# Minibinder substitutions against a Lokiarchaeota GTP-binding protein

The target is a GTP-binding protein from Candidatus Lokiarchaeota archaeon.

Target sequence: MTLKILITGPFHSGKSTFVRKATEIFGIGNPAMSIDKNETTVALDLGILQIKGLKIFLFGTPGHLRFHSVRKVLSYGADGIIFLIDPISDLNITDVHRVWDELEEFLPDIPKIISVTKQDLPESERKTVDELRQYFPFMDGSPVIPTSGITGLNIEKAILKIVTMVIKTISDTLKVLFEFQGEVQGIQKAAFKLNKSIYETKKYLRWLERRNLADVDWRLSIFWLCKGIDKVLNR

Starting binder sequence: MREKFEKFKEELKGVTSFEEFREVFRRYFGDELDELWEAAFGGVLDEELDEELEIAIKVFISFLEQVLFR

Co-folded model of the target and the binder:
């Protein structure tokens, strides 16, 4: 099983350092750093992790607001999100809100955690988690984990947390869909039962179809879940 | 591999749809790098990517280069 995790946040939040350290801990390859030598070049990070038979792709996003379309493309099909906040005293509060709001627009139902980075810095040089919550009420809706990409503090914990949340979300979604097992079902009825948009429901069905776990008639907007899915997965 | 990658990038310059992009990728790398493709695009409808095709190509080329030449 392959998972897609976004490592995202505003410019200078420590995304590249996070991806590199996570890959050092769990990885089966090395991320390359892209250096932005002009304002139109994007710095994109890739980490490939192996955890207990799961292959995990970490996609680091560019943080500057001008890269909205790049972040949109990178968000497609994401299973989980680690949102990085740089707690430095001169943090650009507006930029944090804009990147977060954009993320909520793209991926409203995707599991998210927040990483407050740079915990290797002296406390006098950074805001506390409680201070950050005053600026960013959205932090109350997600687990918050203080990290350091330099020392590796809690990087393993953050990765394991988001992976656990993603697995639970997939498991819960499949349990609801398996109530339709063995019967022809409408996509719209499934979307209602999942409490998801038709768009997001079609994404789940496409994901299942590509793995031979569902047959979908996109013209008629109906589907079938395959019985014996474990037999198909063991190939 | 460098020559193959450069030919792949050149052929993508003429691509006008995500379906076409996928077909070119499969010709060059489909057997070897399906996991990278599925991680990048596996949960997405083709129509969604057509509107952002140039950016999708640039993003994928960046990740592909990192995988091939790390």
């Amino acid at each position: 099983m392959t998972l897609k995790i976004l490592i995202t946040g505003p410019f200078h939040s420590g995304k590249s350092t996070f991806v590199r350290k996570a890959t050092e801990i769990f990885g089966i390859g090395n991320p390359a750093m892209s250096i932005d030598k002009n304002e139109t070049t994007v710095a994109l990070d890739l980490g490939i992790l192996q955890i207990k038979g799961l292959k995990i792709f970490l996609f680091g996003t560019p943080g500057h607001l001008r890269f909205h379309s790049v972040r949109k493309v990178l968000s497609y099909g994401a299973d989980g999100i680690i949102f990085l906040i740089d707690p430095i005293s001169d943090l650009n509060i507006t930029d944090v809100h804009r990147v977060w709001d954009e993320l909520e627009e793209f991926l409203p139902d995707i599991p998210k955690i927040i990483s407050v980075t740079k915990q290797d810095l002296p406390e006098s040089e950074r805001k506390t988690v409680d201070e950050l919550r005053q600026y960013f009420p959205f932090m109350d809706g997600s687990p918050v984990i203080p990290t350091s990409g330099i020392t590796g503090l809690n990087i393993e914990k953050a990765i394991l947390k988001i992976v656990t949340m993603v697995i639970k979300t997939i498991s819960d979604t499949l349990k609801v869909l398996f109530e339709f097992q063995g019967e022809v079902q409408g996509i719209q009825k499934a979307a209602f039962k999942l409490n998801k948009s038709i768009y997001e429901t079609k994404k789940y069905l496409r994901w299942l179809e590509r793995r031979n776990l569902a047959d979908v008639d996109w013209r008629l907007s109906i589907f079938w879940l395959c019985k014996g899915i474990d037999k198909v997965l063991n190939r | 591999m460098r020559e193959k990658f450069e030919k792949f990038k050149e052929e993508l310059k003429g691509v006008t749809s995500f379906e076409e992009f996928r077909e070119v990728f499969r010709r060059y790398f489909g057997d070897e790098l399906d996991e990278l493709w599925e991680a990048a695009f596996g949960g997405v409808l083709d129509e969604e990517l057509d509107e952002e095709l140039e950016i999708a190509i640039k993003v994928f080329i960046s990740f592909l280069e990192q995988v091939l030449f790390r």

All structures and binding effects described here come from computation rather than experiment.

1. E52T replaces a helix 4 glutamate that forms a salt bridge with target K72 and rests against target V73. Predicted binding is essentially unchanged, and the starting design remains the current lead. Threonine loses the bridge but keeps V73 and hydrogen-bonds to target Y76, which may compensate.

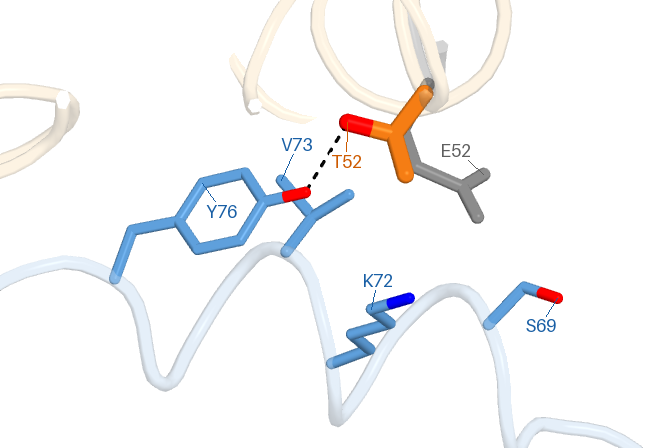
E52T near target S69, K72, V73 and Y76, with the old side chain in gray, the new one in orange and target residues in blue. The close-ups each come from a single predicted structure, whose polar contacts are dashed; the discussion ignores those that don't recur across predictions.

2. A40V enlarges a helix 3 residue whose backbone hydrogen-bonds to target K4. The modelled interaction stays about level, and the substitution is not kept. Valine retains that bond and reaches target F59, but the hydrogen bond from binder E48 to target Y199 disappears, so gains and losses may cancel.

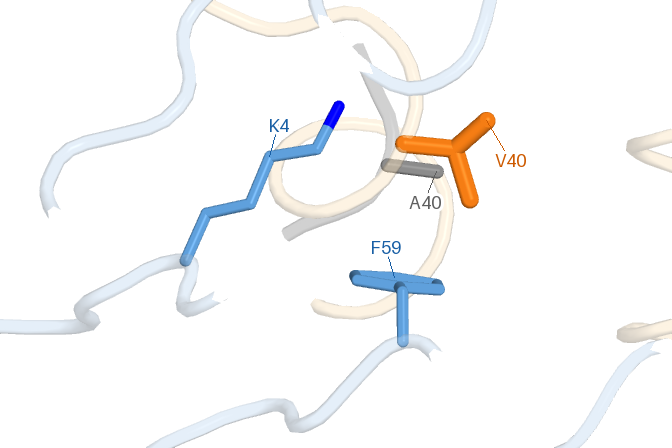
A40V beside target K4 and F59.

3. V59P changes a helix 4 valine that sits against target L44 and L74. The variant is predicted to bind far worse and is discarded. No reliable bound arrangement emerges. Proline lacks the backbone hydrogen that a helix needs, and probably distorts the segment carrying much of the interface.

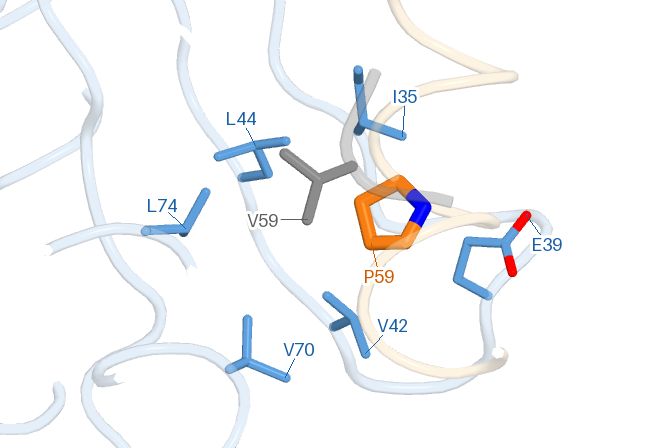
V59P with target I35, E39, V42, L44, V70 and L74.

4. E52Y puts an aromatic ring in place of the glutamate contacting target K72 and V73. Predicted binding hardly moves, so the current lead stands. Tyrosine lies against both residues without the salt bridge, while binder E38 gains a bridge to target R206. Position 52 appears not to require a charge.

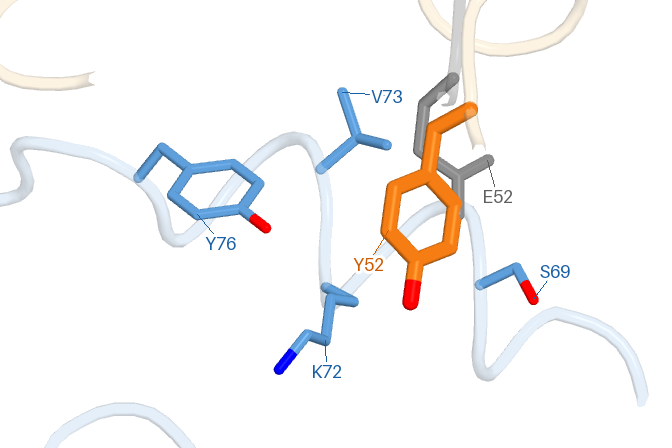
E52Y near target S69, K72, V73 and Y76.

5. E52F is combined with I55A, which shortens a helix 4 isoleucine touching target S69, V70 and V73. The modelled interaction gets weaker, and neither substitution is retained. Phenylalanine meets target S69, K72 and V73, alanine no longer reaches V73, and binder E48 leaves target Y199. Since tyrosine is tolerated at 52, lost hydrophobic bulk at 55 is the likelier cause, although the pair does not isolate it.

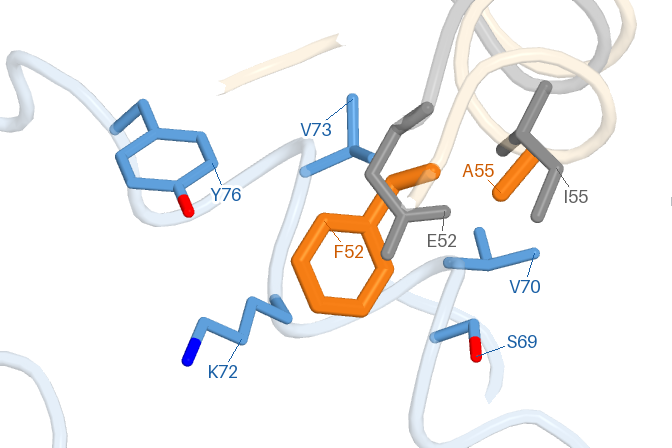
E52F and I55A with target S69, V70, K72, V73 and Y76.

6. L49I and S62D alter two helix 4 residues, a leucine against target Y76 and a serine that only grazes target S34 and L44. Together they are predicted to weaken binding sharply, and both are dropped. The binder has no dependable placement. Burying aspartate near hydrophobic L44 could be costly, but this variant alone cannot assign the loss.

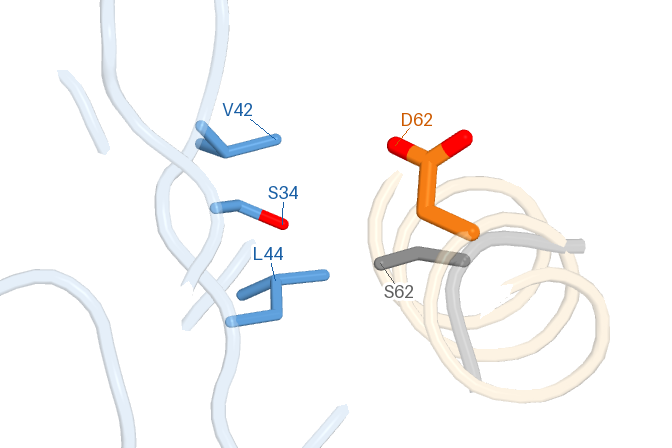
S62D near target S34, V42 and L44, with the variant superimposed on the earlier design's pose.

7. V59I extends the valine contacting target L44 and L74, while Q66M replaces a helix 4 glutamine that touches target A32 and hydrogen-bonds to the backbone of target A32 and L44. This variant is predicted to bind better and becomes the current lead. I59 nestles among target V42, V70, V73 and L74, and M66 lies along target M33, I35 and L46. Binder S62 also meets target I35. Broader nonpolar contact plausibly outweighs the lost hydrogen bonds, though the two contributions cannot be separated.

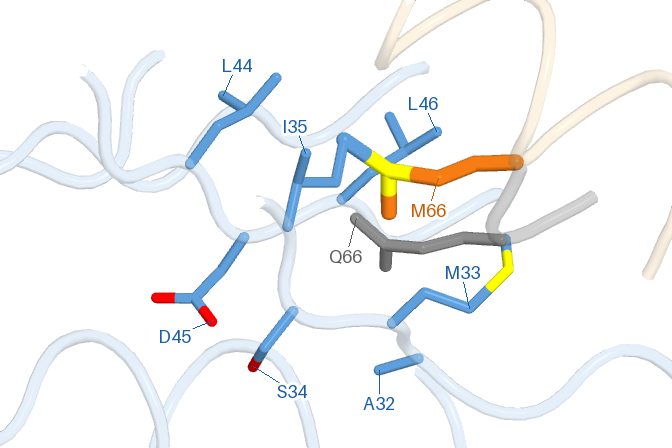
Q66M with target A32, M33, S34, I35, L44, D45 and L46.

8. A56R introduces a long, charged side chain where a helix 4 alanine just brushes target V73. The modelled interaction gets much weaker, leaving the current lead in place. No credible complex is obtained. Arginine probably cannot fit, or keep its charge hydrated, so close to the target's hydrophobic helix face.

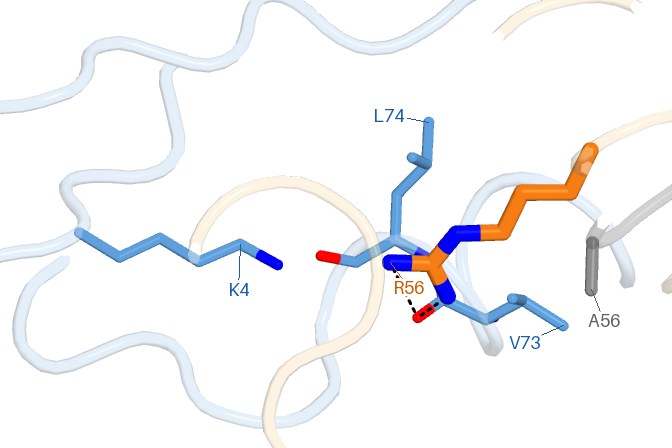
A56R near target K4, V73 and L74.

9. I55E and I59L change the isoleucines that, in the current lead, contact target V70 and the target V42, V70, V73 and L74 cluster, respectively. The pair is predicted to bind far worse and is set aside. E55 only skims target S69 and V70, while L59 touches target A43 and V70 but loses the rest of its cluster. A charge on a nonpolar surface and a differently branched side chain could each contribute.

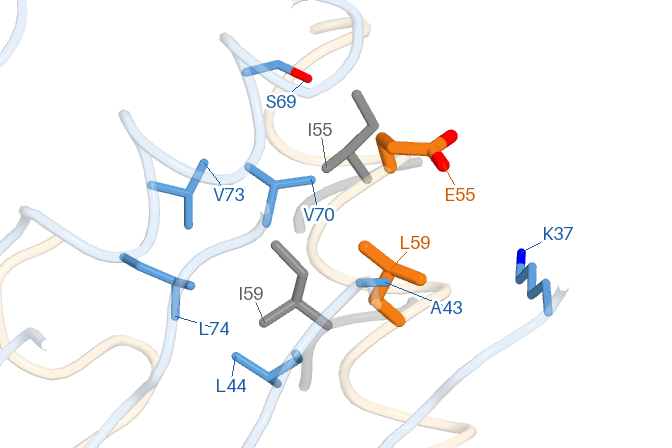
I55E and I59L with target K37, A43, L44, S69, V70, V73 and L74.

10. E52Q neutralizes the glutamate that still pairs with target K72 and touches target V73. The predicted effect is negligible, and glutamate stays. Glutamine keeps only the V73 contact, again suggesting that this salt bridge adds little.

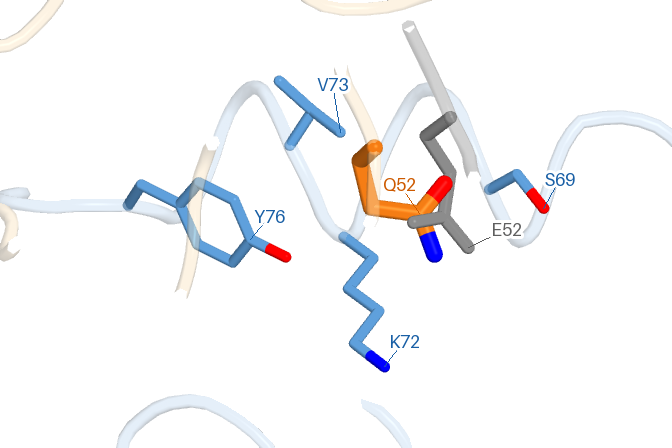
E52Q near target S69, K72, V73 and Y76.

11. L49I, now alone, changes the branching of the leucine against target Y76. It is predicted to strengthen binding and joins the current lead. Isoleucine keeps the Y76 contact. Farther along the helix, binder K58 gains target T40 and T41, and binder S62 trades its target I35 contact for a hydrogen bond to the backbone of target V42. A subtle reseating of helix 4 may explain the gain. The result also points to S62D as the liability in variant 6, although the background differs.

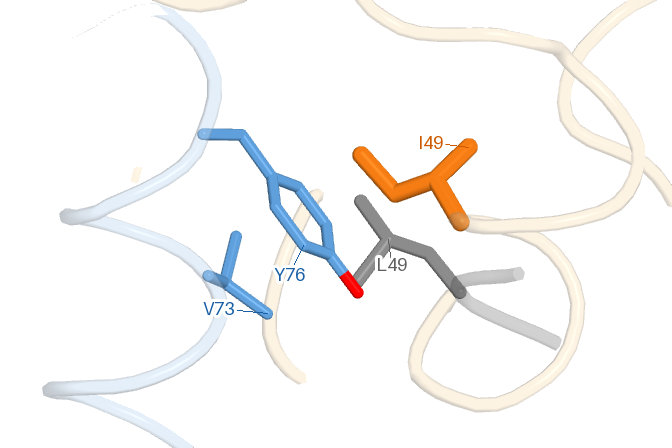
L49I beside target V73 and Y76.

12. I61M replaces a helix 4 isoleucine resting on target T40. The variant is predicted to bind worse and is not adopted. Methionine finds no consistent partner, binder K58 loses target T40 and T41, and binder I55 loses target S69. The more rigid isoleucine may help steady the helix against the target's threonine-bearing loop.

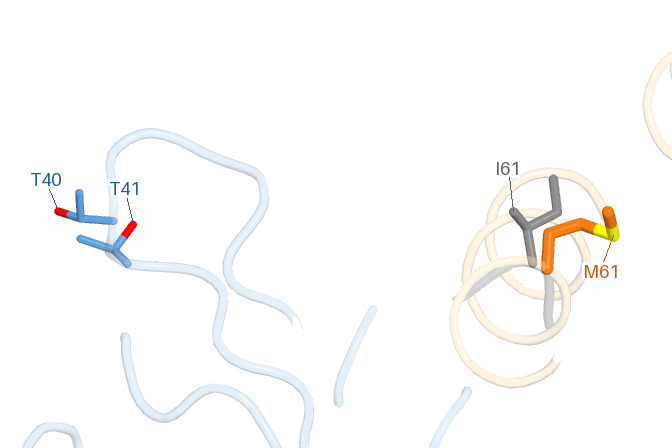
I61M beside target T40 and T41.

13. E35Q removes the charge from a helix 3 glutamate that lies against target K55 and F57 and forms a salt bridge with K55. Predicted binding weakens greatly, so the current lead keeps glutamate. Glutamine makes only glancing contact with target T2, K55 and F57. Because the two side chains are similar in size, the charge probably anchors this helix, in contrast to the same exchange at position 52.

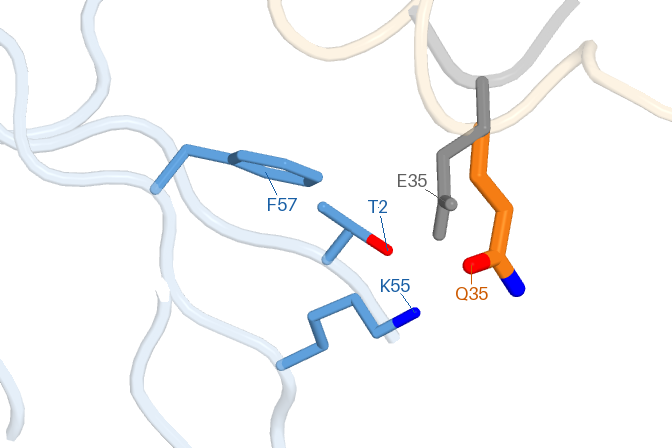
E35Q near target T2, K55 and F57.

14. F63I replaces a helix 4 phenylalanine that contacts target L46, F57 and F59. The modelled interaction gets stronger, and this variant becomes the current lead. Isoleucine retains only F59, while binder A39 gains target F59 and binder E52 regains close contact with target K72. The smaller side chain may let both helices settle more comfortably, but its own contacts do not explain the improvement.

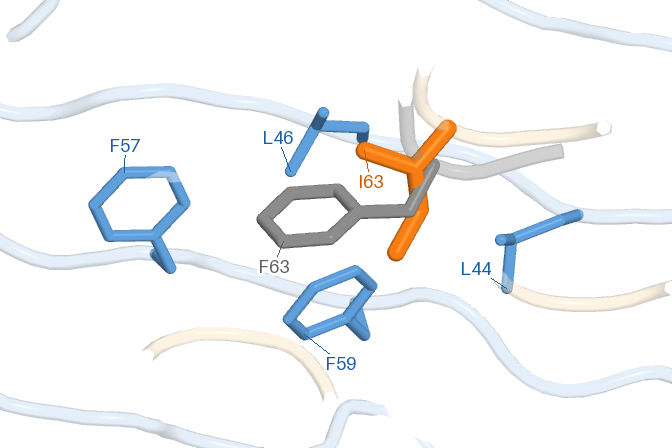
F63I with target L44, L46, F57 and F59.

15. E51Q and A56F alter helix 4 residues that make only marginal contact with target K72 and V73, respectively. The combination is predicted to bind much worse and is rejected. Q51 has no stable partner, F56 presses against target V70 and V73, and the binder shifts, pulling its E48 and I49 away from target Y76. Taken with A56R, this suggests too little room at 56, although an effect of E51Q is not excluded.

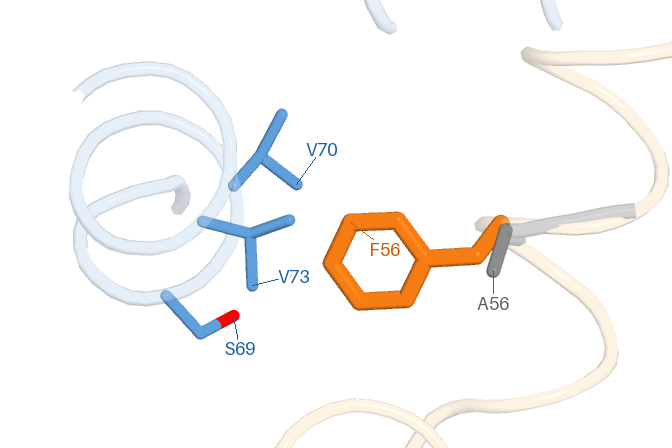
A56F near target S69, V70 and V73, with the earlier binder superimposed on the new pose.

16. E52T is paired with I55L. In the current lead, E52 hydrogen-bonds to target S69 and contacts target K72 and V73, while I55 touches target S69, V70 and V73. These substitutions are predicted to weaken binding and are not carried forward. Threonine again gives up the salt bridge and bonds to target Y76, leucine keeps the same partners as isoleucine, and binder M66 loses target L44. E52T is neutral in the starting design, so leucine's shape is the likelier problem, but the contacts do not settle this.

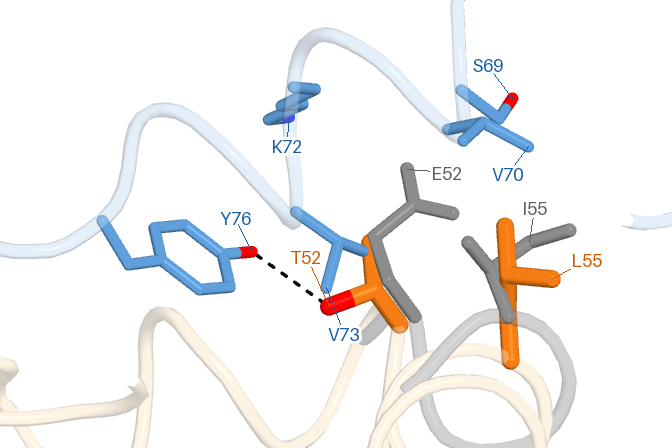
E52T and I55L with target S69, V70, K72, V73 and Y76.

17. D46N neutralizes a helix 4 aspartate at the fringe of target R206. The modelled interaction is about the same, and the current lead is retained. Asparagine makes no persistent target contact, consistent with a peripheral position.

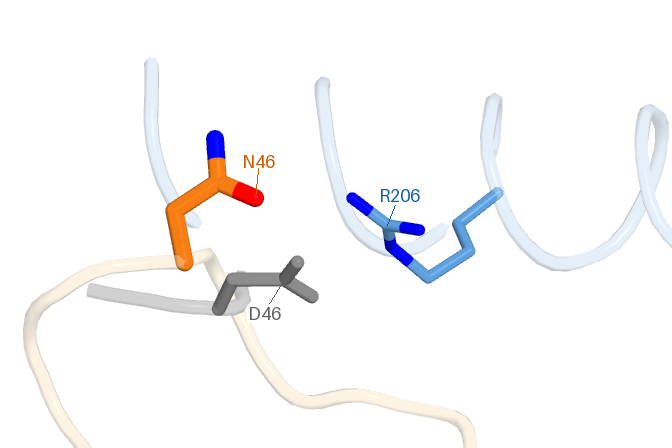
D46N near target R206.

The best design is variant 14, which carries L49I, V59I, F63I and Q66M. It is predicted to bind far better than the starting design, and its interface is modelled with confidence.

Final binder sequence: MREKFEKFKEELKGVTSFEEFREVFRRYFGDELDELWEAAFGGVLDEEIDEELEIAIKIFISILEMVLFR

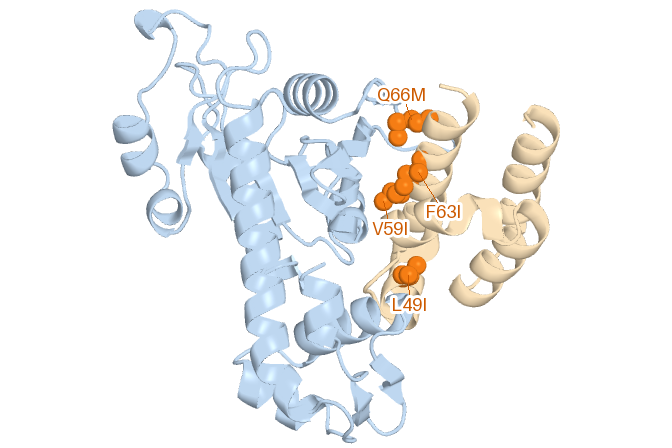
The final complex, with the target in pale blue, the binder in pale orange and side chains that differ from the start as orange spheres.

Against this target, the predictions favor a binder whose helix 4 presents well-fitted aliphatic side chains. Isoleucine suits position 49 against target Y76, position 55 against target V70 and V73, and position 59 among target V42, V70, V73 and L74. It is also preferred to methionine at 61, beside target T40, and to phenylalanine at 63, beside target F59. Methionine at 66, introduced together with I59, spans target M33, I35, L44 and L46. On helix 3, the predictions favor a negative charge at 35 opposite target K55, whereas binder positions 40, 46 and 52 tolerate the single substitutions tried.

Positions 56 and 62 appear best kept as alanine and serine. The changes to avoid are proline at 59, loss of the charge at 35 and bulk at 56. Acidic residues at 55 or 62, alanine at 55, and leucine at 55 or 59 are also suspect, though each appears only in a paired variant.